Scientist: The target is the gamma-butyrobetaine hydroxylase-like N-terminal domain-containing protein from an Acidobacteriota bacterium: MKPARIEIFPSGELGIVWEDGHESFYPGKDLRCQCRCALCVDEATGRKILDDARVPGDVRPARADPVGNYGINIAFSDGHSTGIYANRWLREHCPCGGPH

The starting antibody Fv is: VH: EVQLVESGGGLVQPGGSLRLSCAASGFTIDRDLMHWVRQAPGKGLEWVASIFLRTGFTSYADSVKGRFTISADTSKNTAYLQMNSLRAEDTAVYYCARDLTVTTGDGVTLYGVGLDYWGQGTLVTVSS VL: DIQMTQSPSSLSASVGDRVTITCRASQSISDYLAWYQQKPGKAPKLLIYSASSLQSGVPSRFSGSRSGTDFTLTISSLQPEDFATYYCQQLYRLPYTFGQGTKVEIK

The predicted pose of the binder on its target:
Amino acid sequence: MKPARIEIFPSGELGIVWEDGHESFYPGKDLRCQCRCALCVDEATGRKILDDARVPGDVRPARADPVGNYGINIAFSDGHSTGIYANRWLREHCPCGGPH
Amino acid sequence: EVQLVESGGGLVQPGGSLRLSCAASGFTIDRDLMHWVRQAPGKGLEWVASIFLRTGFTSYADSVKGRFTISADTSKNTAYLQMNSLRAEDTAVYYCARDLTVTTGDGVTLYGVGLDYWGQGTLVTVSS
Amino acid sequence: DIQMTQSPSSLSASVGDRVTITCRASQSISDYLAWYQQKPGKAPKLLIYSASSLQSGVPSRFSGSRSGTDFTLTISSLQPEDFATYYCQQLYRLPYTFGQGTKVEIK
């Protein structure tokens, strides 16, 4: 499933409107704390490096850039911009609990 | 094309209530971020409240939190500001405004970038 | 709260002058800054959004720029219809604060 539209809300969510019309709204801190880039996760061991307690509670997406046809690079208000979130991962981790 | 028309202002005593309406045309309020902004006589602009129906988001300035409620009726394409426990310092012209939505070439949509349409304003006077 | 400090509070200028108004944010707001023009008895009008993007229908003599947390509105050649009060607003974080305004008066 691919995003039809990516949205950055002033209320601190990243929004995705999917091709099937489903809408997903990701709280910024939840998304930031789940970053899997090399600064947040040790590539060799898979261990989480990022300390969630150090992420500001009001962290938000500030920019989003599609990467190929498979993911989204998200820049956050804490200065972190190296995470790429796969489209499949985002769909699977939709927090909305919508009509399933 | 896009229009916003406020109504419901008037003279009210301290402790009283008023409900302001913002009738929208040329767009649907269920897809855009909407704001109330007020301006006391001879003073600057003060953000009051916002509503974004798509996420159920509402927000308020501290000066009105607990007293004012922003809402909308999508069947009437109208936003509302319920103002309770009014005080003299709430005396102002109240504007409703739409926030501009911008979509980049990469298909990324930004909300909350500027208030591109404003109503004419409605005066609320709170005095004994 | 993010405070928006405008300078100057007022200025006098002649038709044809280059006018510069500055707005400083108390912390980073990225490009989430708008500029408005307001004439007496009228609603504000959006001039610039996203710090530097010109709103449709606004004359090209208006421009906006950003340097860190300092934002500038420039009117390259002041016209009679530009005498007004100008406000900046940040839309980065709640509450969405305005600057105190800059009144531009005819000399």

Where do they meet?

Colleague: The heavy chain (HC) covers the target's strand from Arg5 to Phe9 and the following loop, while the light chain (LC) meets Asp58, Arg60 and Ser77. Numbering is sequential along each chain, and residues without HC or LC are the target's. All structures and outcomes here are a model's predictions, plausible but unverified.

Scientist: Take the start as the baseline, our best design so far. Is binding impaired by HC L33I/R54L/T109I?

Colleague: Yes, it's predicted to be impaired. HC Ile33 still touches Pro10 and HC Ile109 adds contact with Glu7. But HC Leu54 trades arginine's salt bridges to Glu7 and Glu23 for contact with Phe9, the likeliest cost.

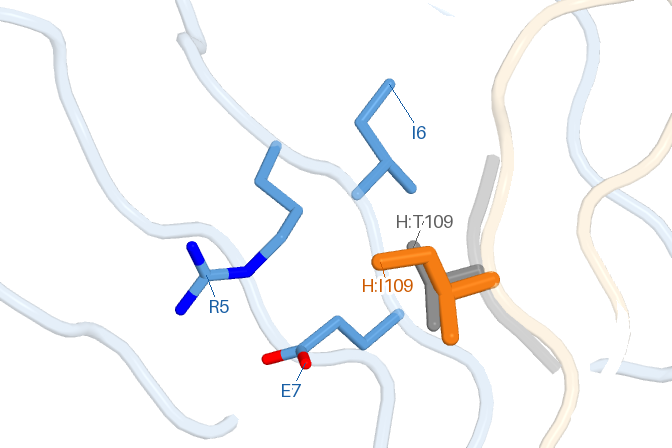
HC T109I near Arg5, Ile6 and Glu7, with the old side chain gray, the new orange and target residues blue. Here and below, any dashes link polar atoms that lie close in one sampled model; only those that persist from model to model count as bonds in the text.

Scientist: Would HC T109M with LC L94F hurt how it sticks?

Colleague: No, it should help, and this becomes the baseline. HC Met109 keeps the backbone hydrogen bonds to Ile6 and Ile8 and reaches Glu7. LC Phe94 rests against Pro10, where leucine had no steady contact. Either larger side chain could be responsible.

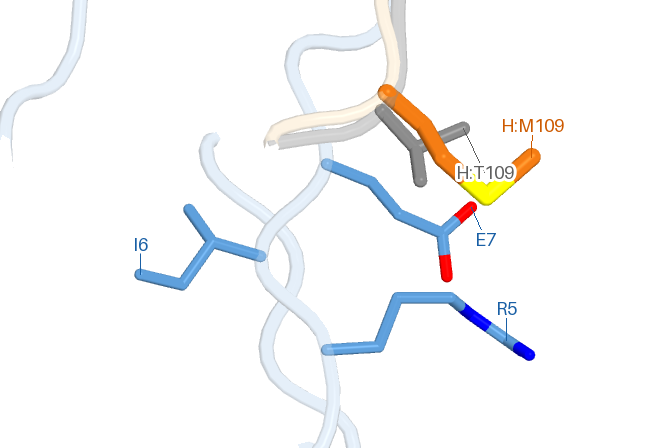
HC T109M beside Arg5, Ile6 and Glu7.

Scientist: How does HC T55R/M109I compare with the baseline?

Colleague: It probably outperforms it, so both substitutions stay. HC Arg55 gives up threonine's hydrogen bond to Ser11 but gains a salt bridge to Glu13 and contact with Phe25. Its long, positively charged side chain plausibly suits this aromatic and acidic patch. HC Ile109 keeps methionine's contacts.

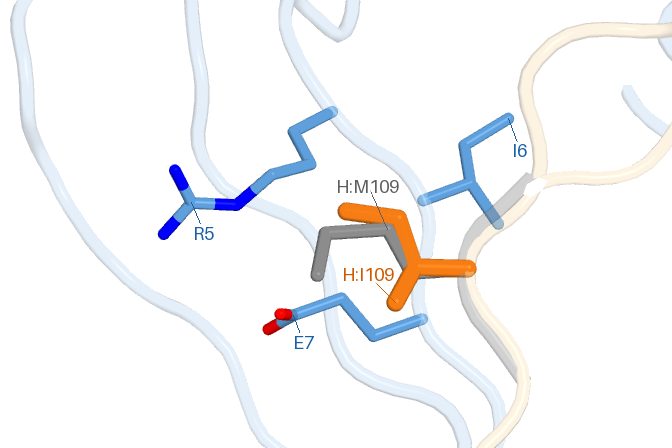
HC M109I beside Arg5, Ile6 and Glu7.

Scientist: Can HC F52L/D106Y be regarded as beneficial?

Colleague: No, it's predicted to be detrimental. HC Leu52 still meets Phe9 and Pro10, and HC Tyr106 keeps touching Pro66 while removing a negative charge near Asp65. These contacts don't explain the decline.

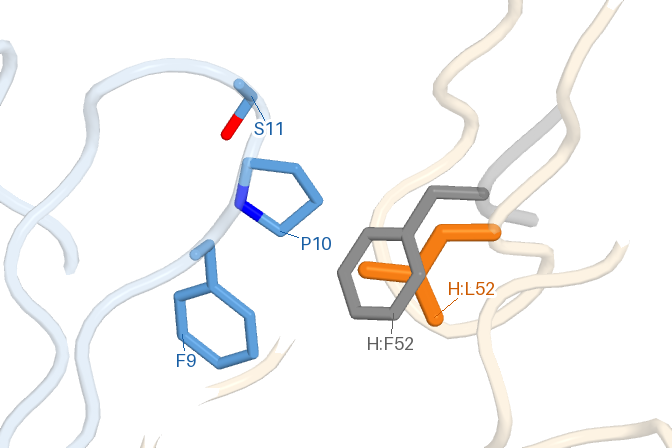
HC F52L with Phe9, Pro10 and Ser11.

Scientist: If we introduce HC R55Y/F57L, should we expect improvement?

Colleague: No, expect a steep decline. HC Tyr55 touches Phe9 and Phe25 but cannot form the Glu13 salt bridge, and HC Arg54 loses its bridge to Glu7. HC Leu57 still meets Ser11, so I suspect the lost charge pairs.

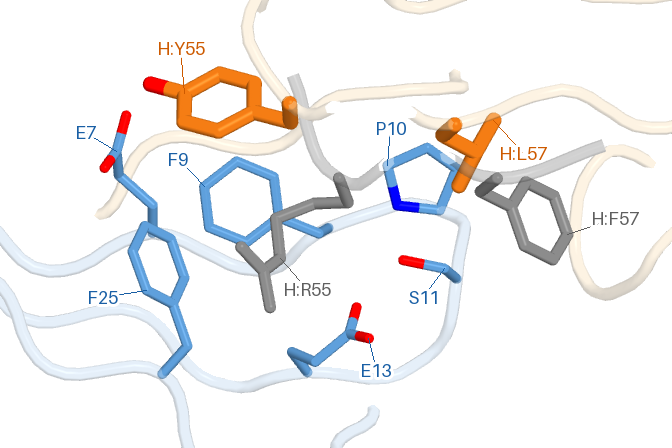
HC R55Y/F57L with Glu7, Phe9, Ser11, Glu13 and Phe25.

Scientist: Is binding impaired by HC L33Q/G107P/Y111L?

Colleague: Yes, severely, in the prediction. HC Pro107 gains a backbone hydrogen bond to Ile6, but HC Gln33 only grazes Pro10, and HC Leu111 loses both Pro10 and tyrosine's hydrogen bond to Glu7. The binder also shifts position. Uncovering Pro10 may matter, though no substitution is isolated.

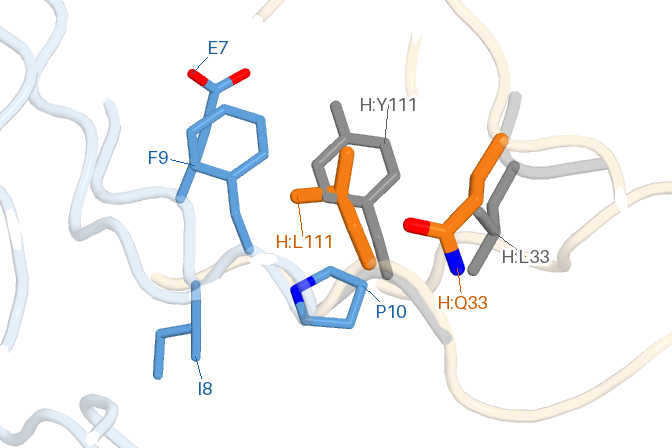
HC Y111L/L33Q around Glu7, Ile8, Phe9 and Pro10.

Scientist: Would HC R54P/V108T hurt?

Colleague: Yes, it's predicted to. HC Pro54 has no lasting contact, where arginine paired with Glu7 and touched Phe9. HC Thr108 hydrogen-bonds to Ala64's backbone but puts a polar group against hydrophobic Ile6 and Ile8. Both could cost something.

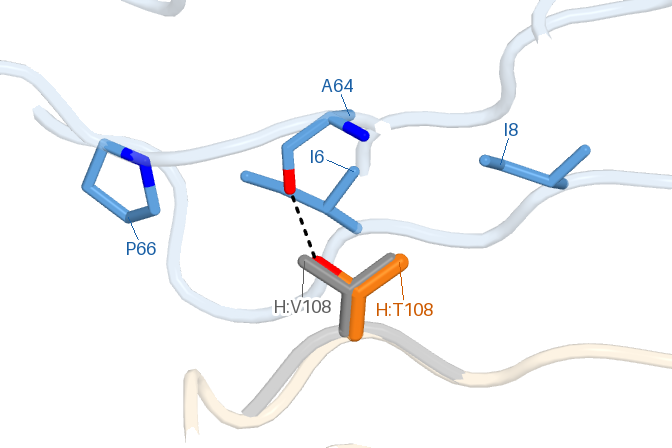
HC V108T among Ile6, Ile8, Ala64 and Pro66.

Scientist: How does HC F52L/I109M measure up?

Colleague: It probably underperforms the baseline. HC Met109 keeps isoleucine's contacts, whereas HC Leu52 leaves Pro10 and only brushes Phe9 and Ser11. Both designs with this leucine decline, suggesting the broader aromatic ring fits better.

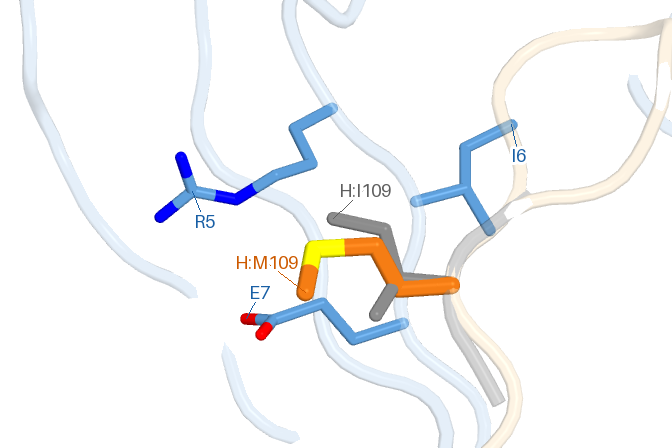
HC I109M beside Arg5, Ile6 and Glu7.

Scientist: Is HC V108T with LC Y96I beneficial?

Colleague: No, the model finds it detrimental. HC Thr108 again exchanges valine's nonpolar contact with Ala64 for a hydrogen bond, and LC Ile96 loses tyrosine's faint touch on Pro10. The repeated decline hints that threonine suits this greasy patch poorly.

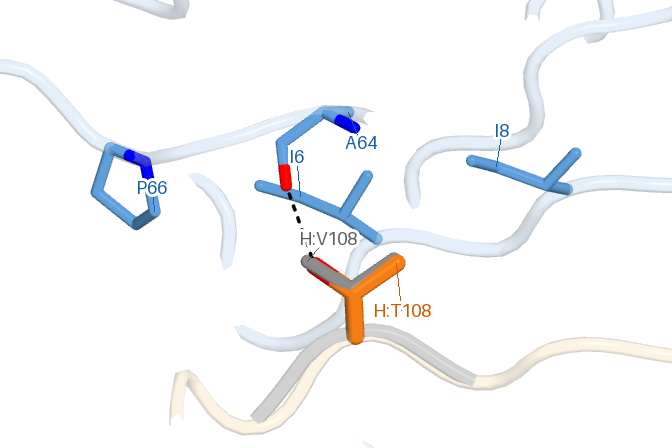
HC V108T among Ile6, Ile8, Ala64 and Pro66.

Scientist: Should we expect improvement from HC F57E/L110I with LC Y32F?

Colleague: Yes, improvement is expected, and all three join the baseline. Their own contacts don't show why. HC Glu57 leaves Ser11 and sits near like-charged Glu13, HC Ile110 still meets Ile8, and LC Phe32 lies against Arg60 and Ala62 without tyrosine's hydrogen bonds. The gain may be indirect: HC Arg31 now pairs with Glu7, and LC Gln27 hydrogen-bonds to Asp58.

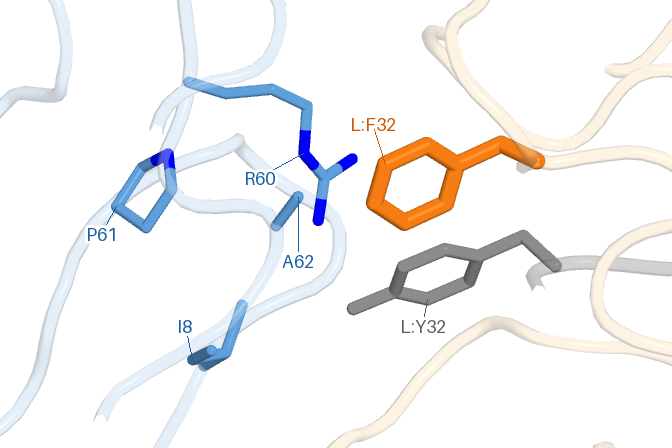
LC Y32F near Ile8, Arg60, Pro61 and Ala62.

Scientist: Is binding impaired by HC Y111F with LC F94N?

Colleague: No, predicted binding is preserved, and the baseline stands. HC Phe111 loses the Glu7 hydrogen bond but still covers Glu7, Phe9 and Pro10, so the ring seems to matter more than the hydroxyl. LC Asn94 lets go of Pro10 without evident cost.

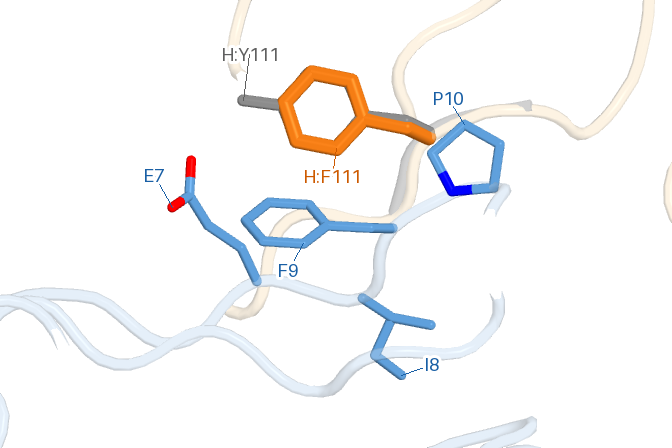
HC Y111F along Glu7, Ile8, Phe9 and Pro10.

Scientist: Would HC R54F with LC R93W hurt?

Colleague: Yes, that's the prediction. HC Phe54 keeps Phe9 but forfeits the salt bridges to Glu7 and Glu23. LC Trp93 touches Ser11 and Asp58 but loses the Asp58 salt bridge. Aromatic bulk apparently can't replace these charge pairs.

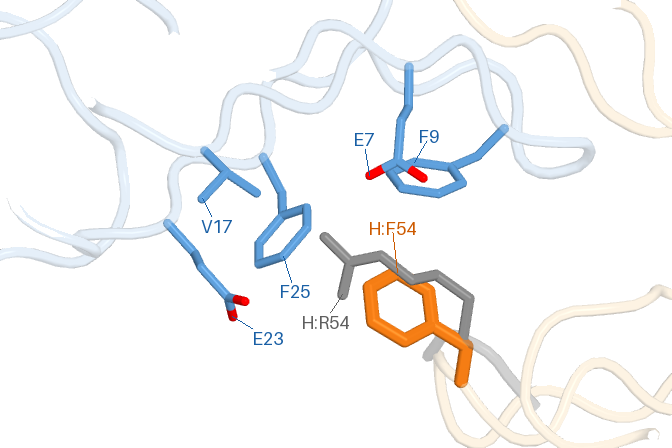
HC R54F near Glu7, Phe9, Glu23 and Phe25.

Scientist: How does HC R31K with LC Y92F compare?

Colleague: It probably matches the baseline, which stays. HC Lys31 lacks arginine's bridge to Glu7, weakening the idea that this bridge drove the earlier gain. LC Phe92 sheds hydrogen bonds to Asp58 and Ser77 but still lies against both and holds its backbone bond to Arg60.

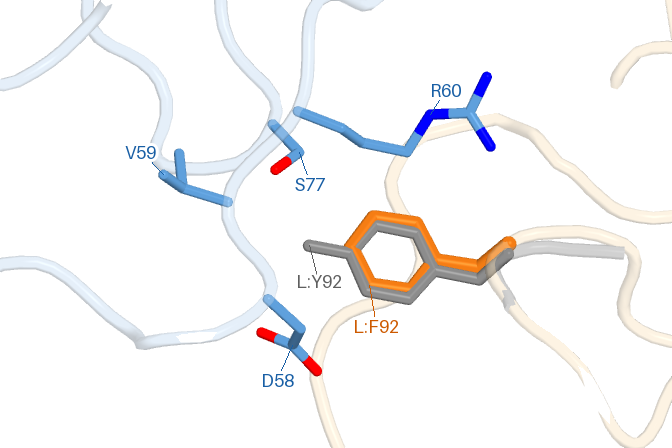
LC Y92F beside Asp58, Arg60 and Ser77.

Scientist: Can HC R55Y/I110Y be considered beneficial?

Colleague: No, it's predicted to be strongly detrimental. HC Tyr55 hydrogen-bonds to Glu7 but loses Glu13 and Phe25. HC Tyr110 reaches beyond Ile8 to Arg63 and Ala64, while HC Phe52 loses Pro10. The added bulk may compound the missing salt bridge.

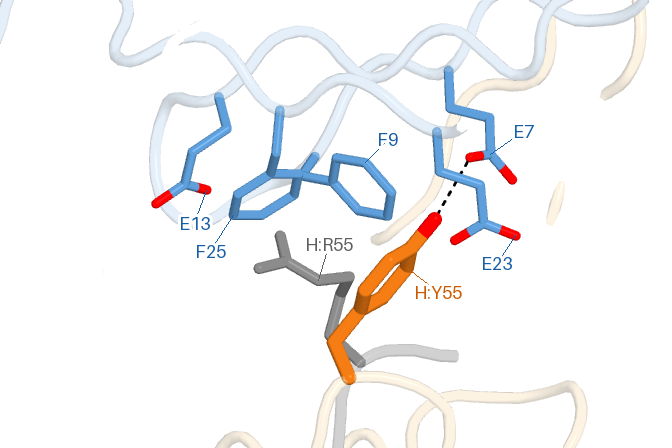
HC R55Y near Glu7, Phe9, Glu13 and Phe25.

Scientist: If we introduce HC L33Y/V108W, should the binder improve?

Colleague: No, expect a large decline. HC Tyr33 keeps Pro10, and HC Trp108 adds Ile8 and Arg63 to valine's contacts. Yet HC Phe52 loses Pro10 and HC Arg31 loses Glu7, so the bigger side chains may disturb the surrounding fit.

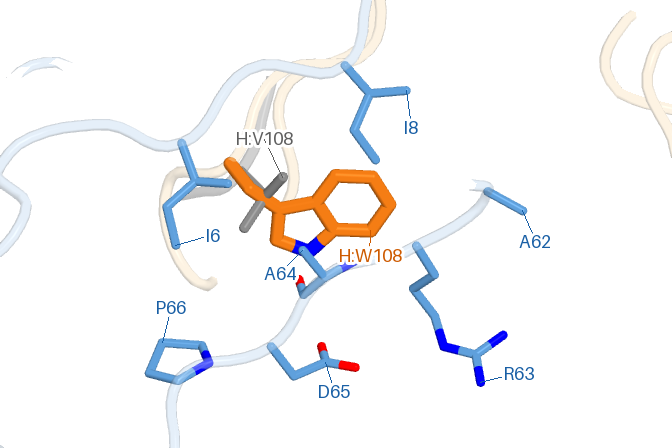
HC V108W among Ile6, Ile8, Arg63 and Ala64.

Scientist: Is binding impaired by HC R55Y with LC S28Q?

Colleague: Yes, the model predicts so. HC Tyr55 keeps Phe9 and Phe25 and hydrogen-bonds to Glu23, but again lacks the Glu13 salt bridge. LC Gln28 loses only serine's marginal contact with Ser77, making the missing arginine the likelier cause.

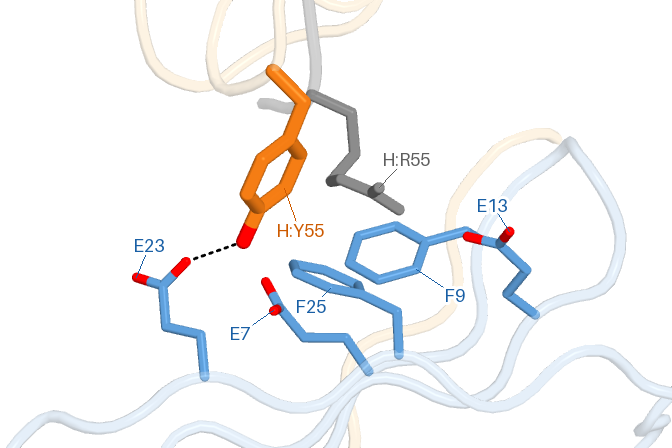
HC R55Y near Phe9, Glu13, Glu23 and Phe25.

Scientist: Which design is best overall?

Colleague: The one carrying HC T55R/F57E/T109I/L110I and LC Y32F/L94F. It's predicted to bind far better than the start, with a confidently modelled interface: VH: EVQLVESGGGLVQPGGSLRLSCAASGFTIDRDLMHWVRQAPGKGLEWVASIFLRRGETSYADSVKGRFTISADTSKNTAYLQMNSLRAEDTAVYYCARDLTVTTGDGVIIYGVGLDYWGQGTLVTVSS VL: DIQMTQSPSSLSASVGDRVTITCRASQSISDFLAWYQQKPGKAPKLLIYSASSLQSGVPSRFSGSRSGTDFTLTISSLQPEDFATYYCQQLYRFPYTFGQGTKVEIK

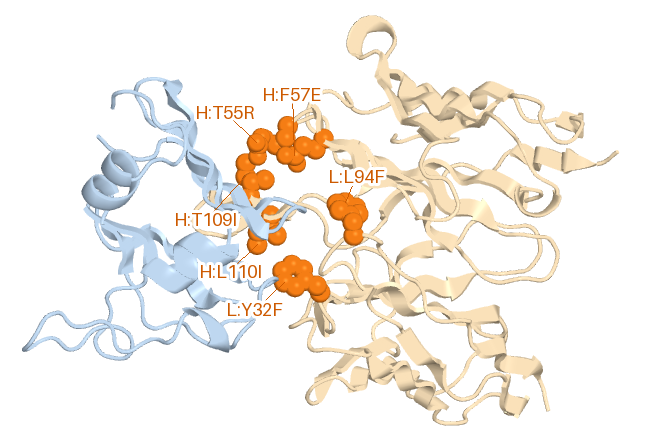
The final complex, target pale blue and binder pale orange, with side chains that differ from the start as orange spheres.

Scientist: So what does this target want from a binder?

Colleague: The predictions favor HC Ile109 and an aromatic residue at HC 111 pairing their backbones with the Ile6 to Ile8 strand, alongside compact hydrophobic residues at HC 108 and 110. They favor HC Leu33 and HC Phe52 around Pro10, and arginines at HC 54 and 55 facing Glu7, Glu23 and Glu13. Near Arg60, rings at LC 32 and 92 seem sufficient without hydroxyls, and LC Arg93 pairs with Asp58.

Since substitutions always come in groups, individual credit is tentative. Still, the predictions argue against neutralizing those arginines, shrinking HC Phe52 or HC Tyr111 to leucine, making HC 108 polar, or putting bulky rings at HC 108 and 110.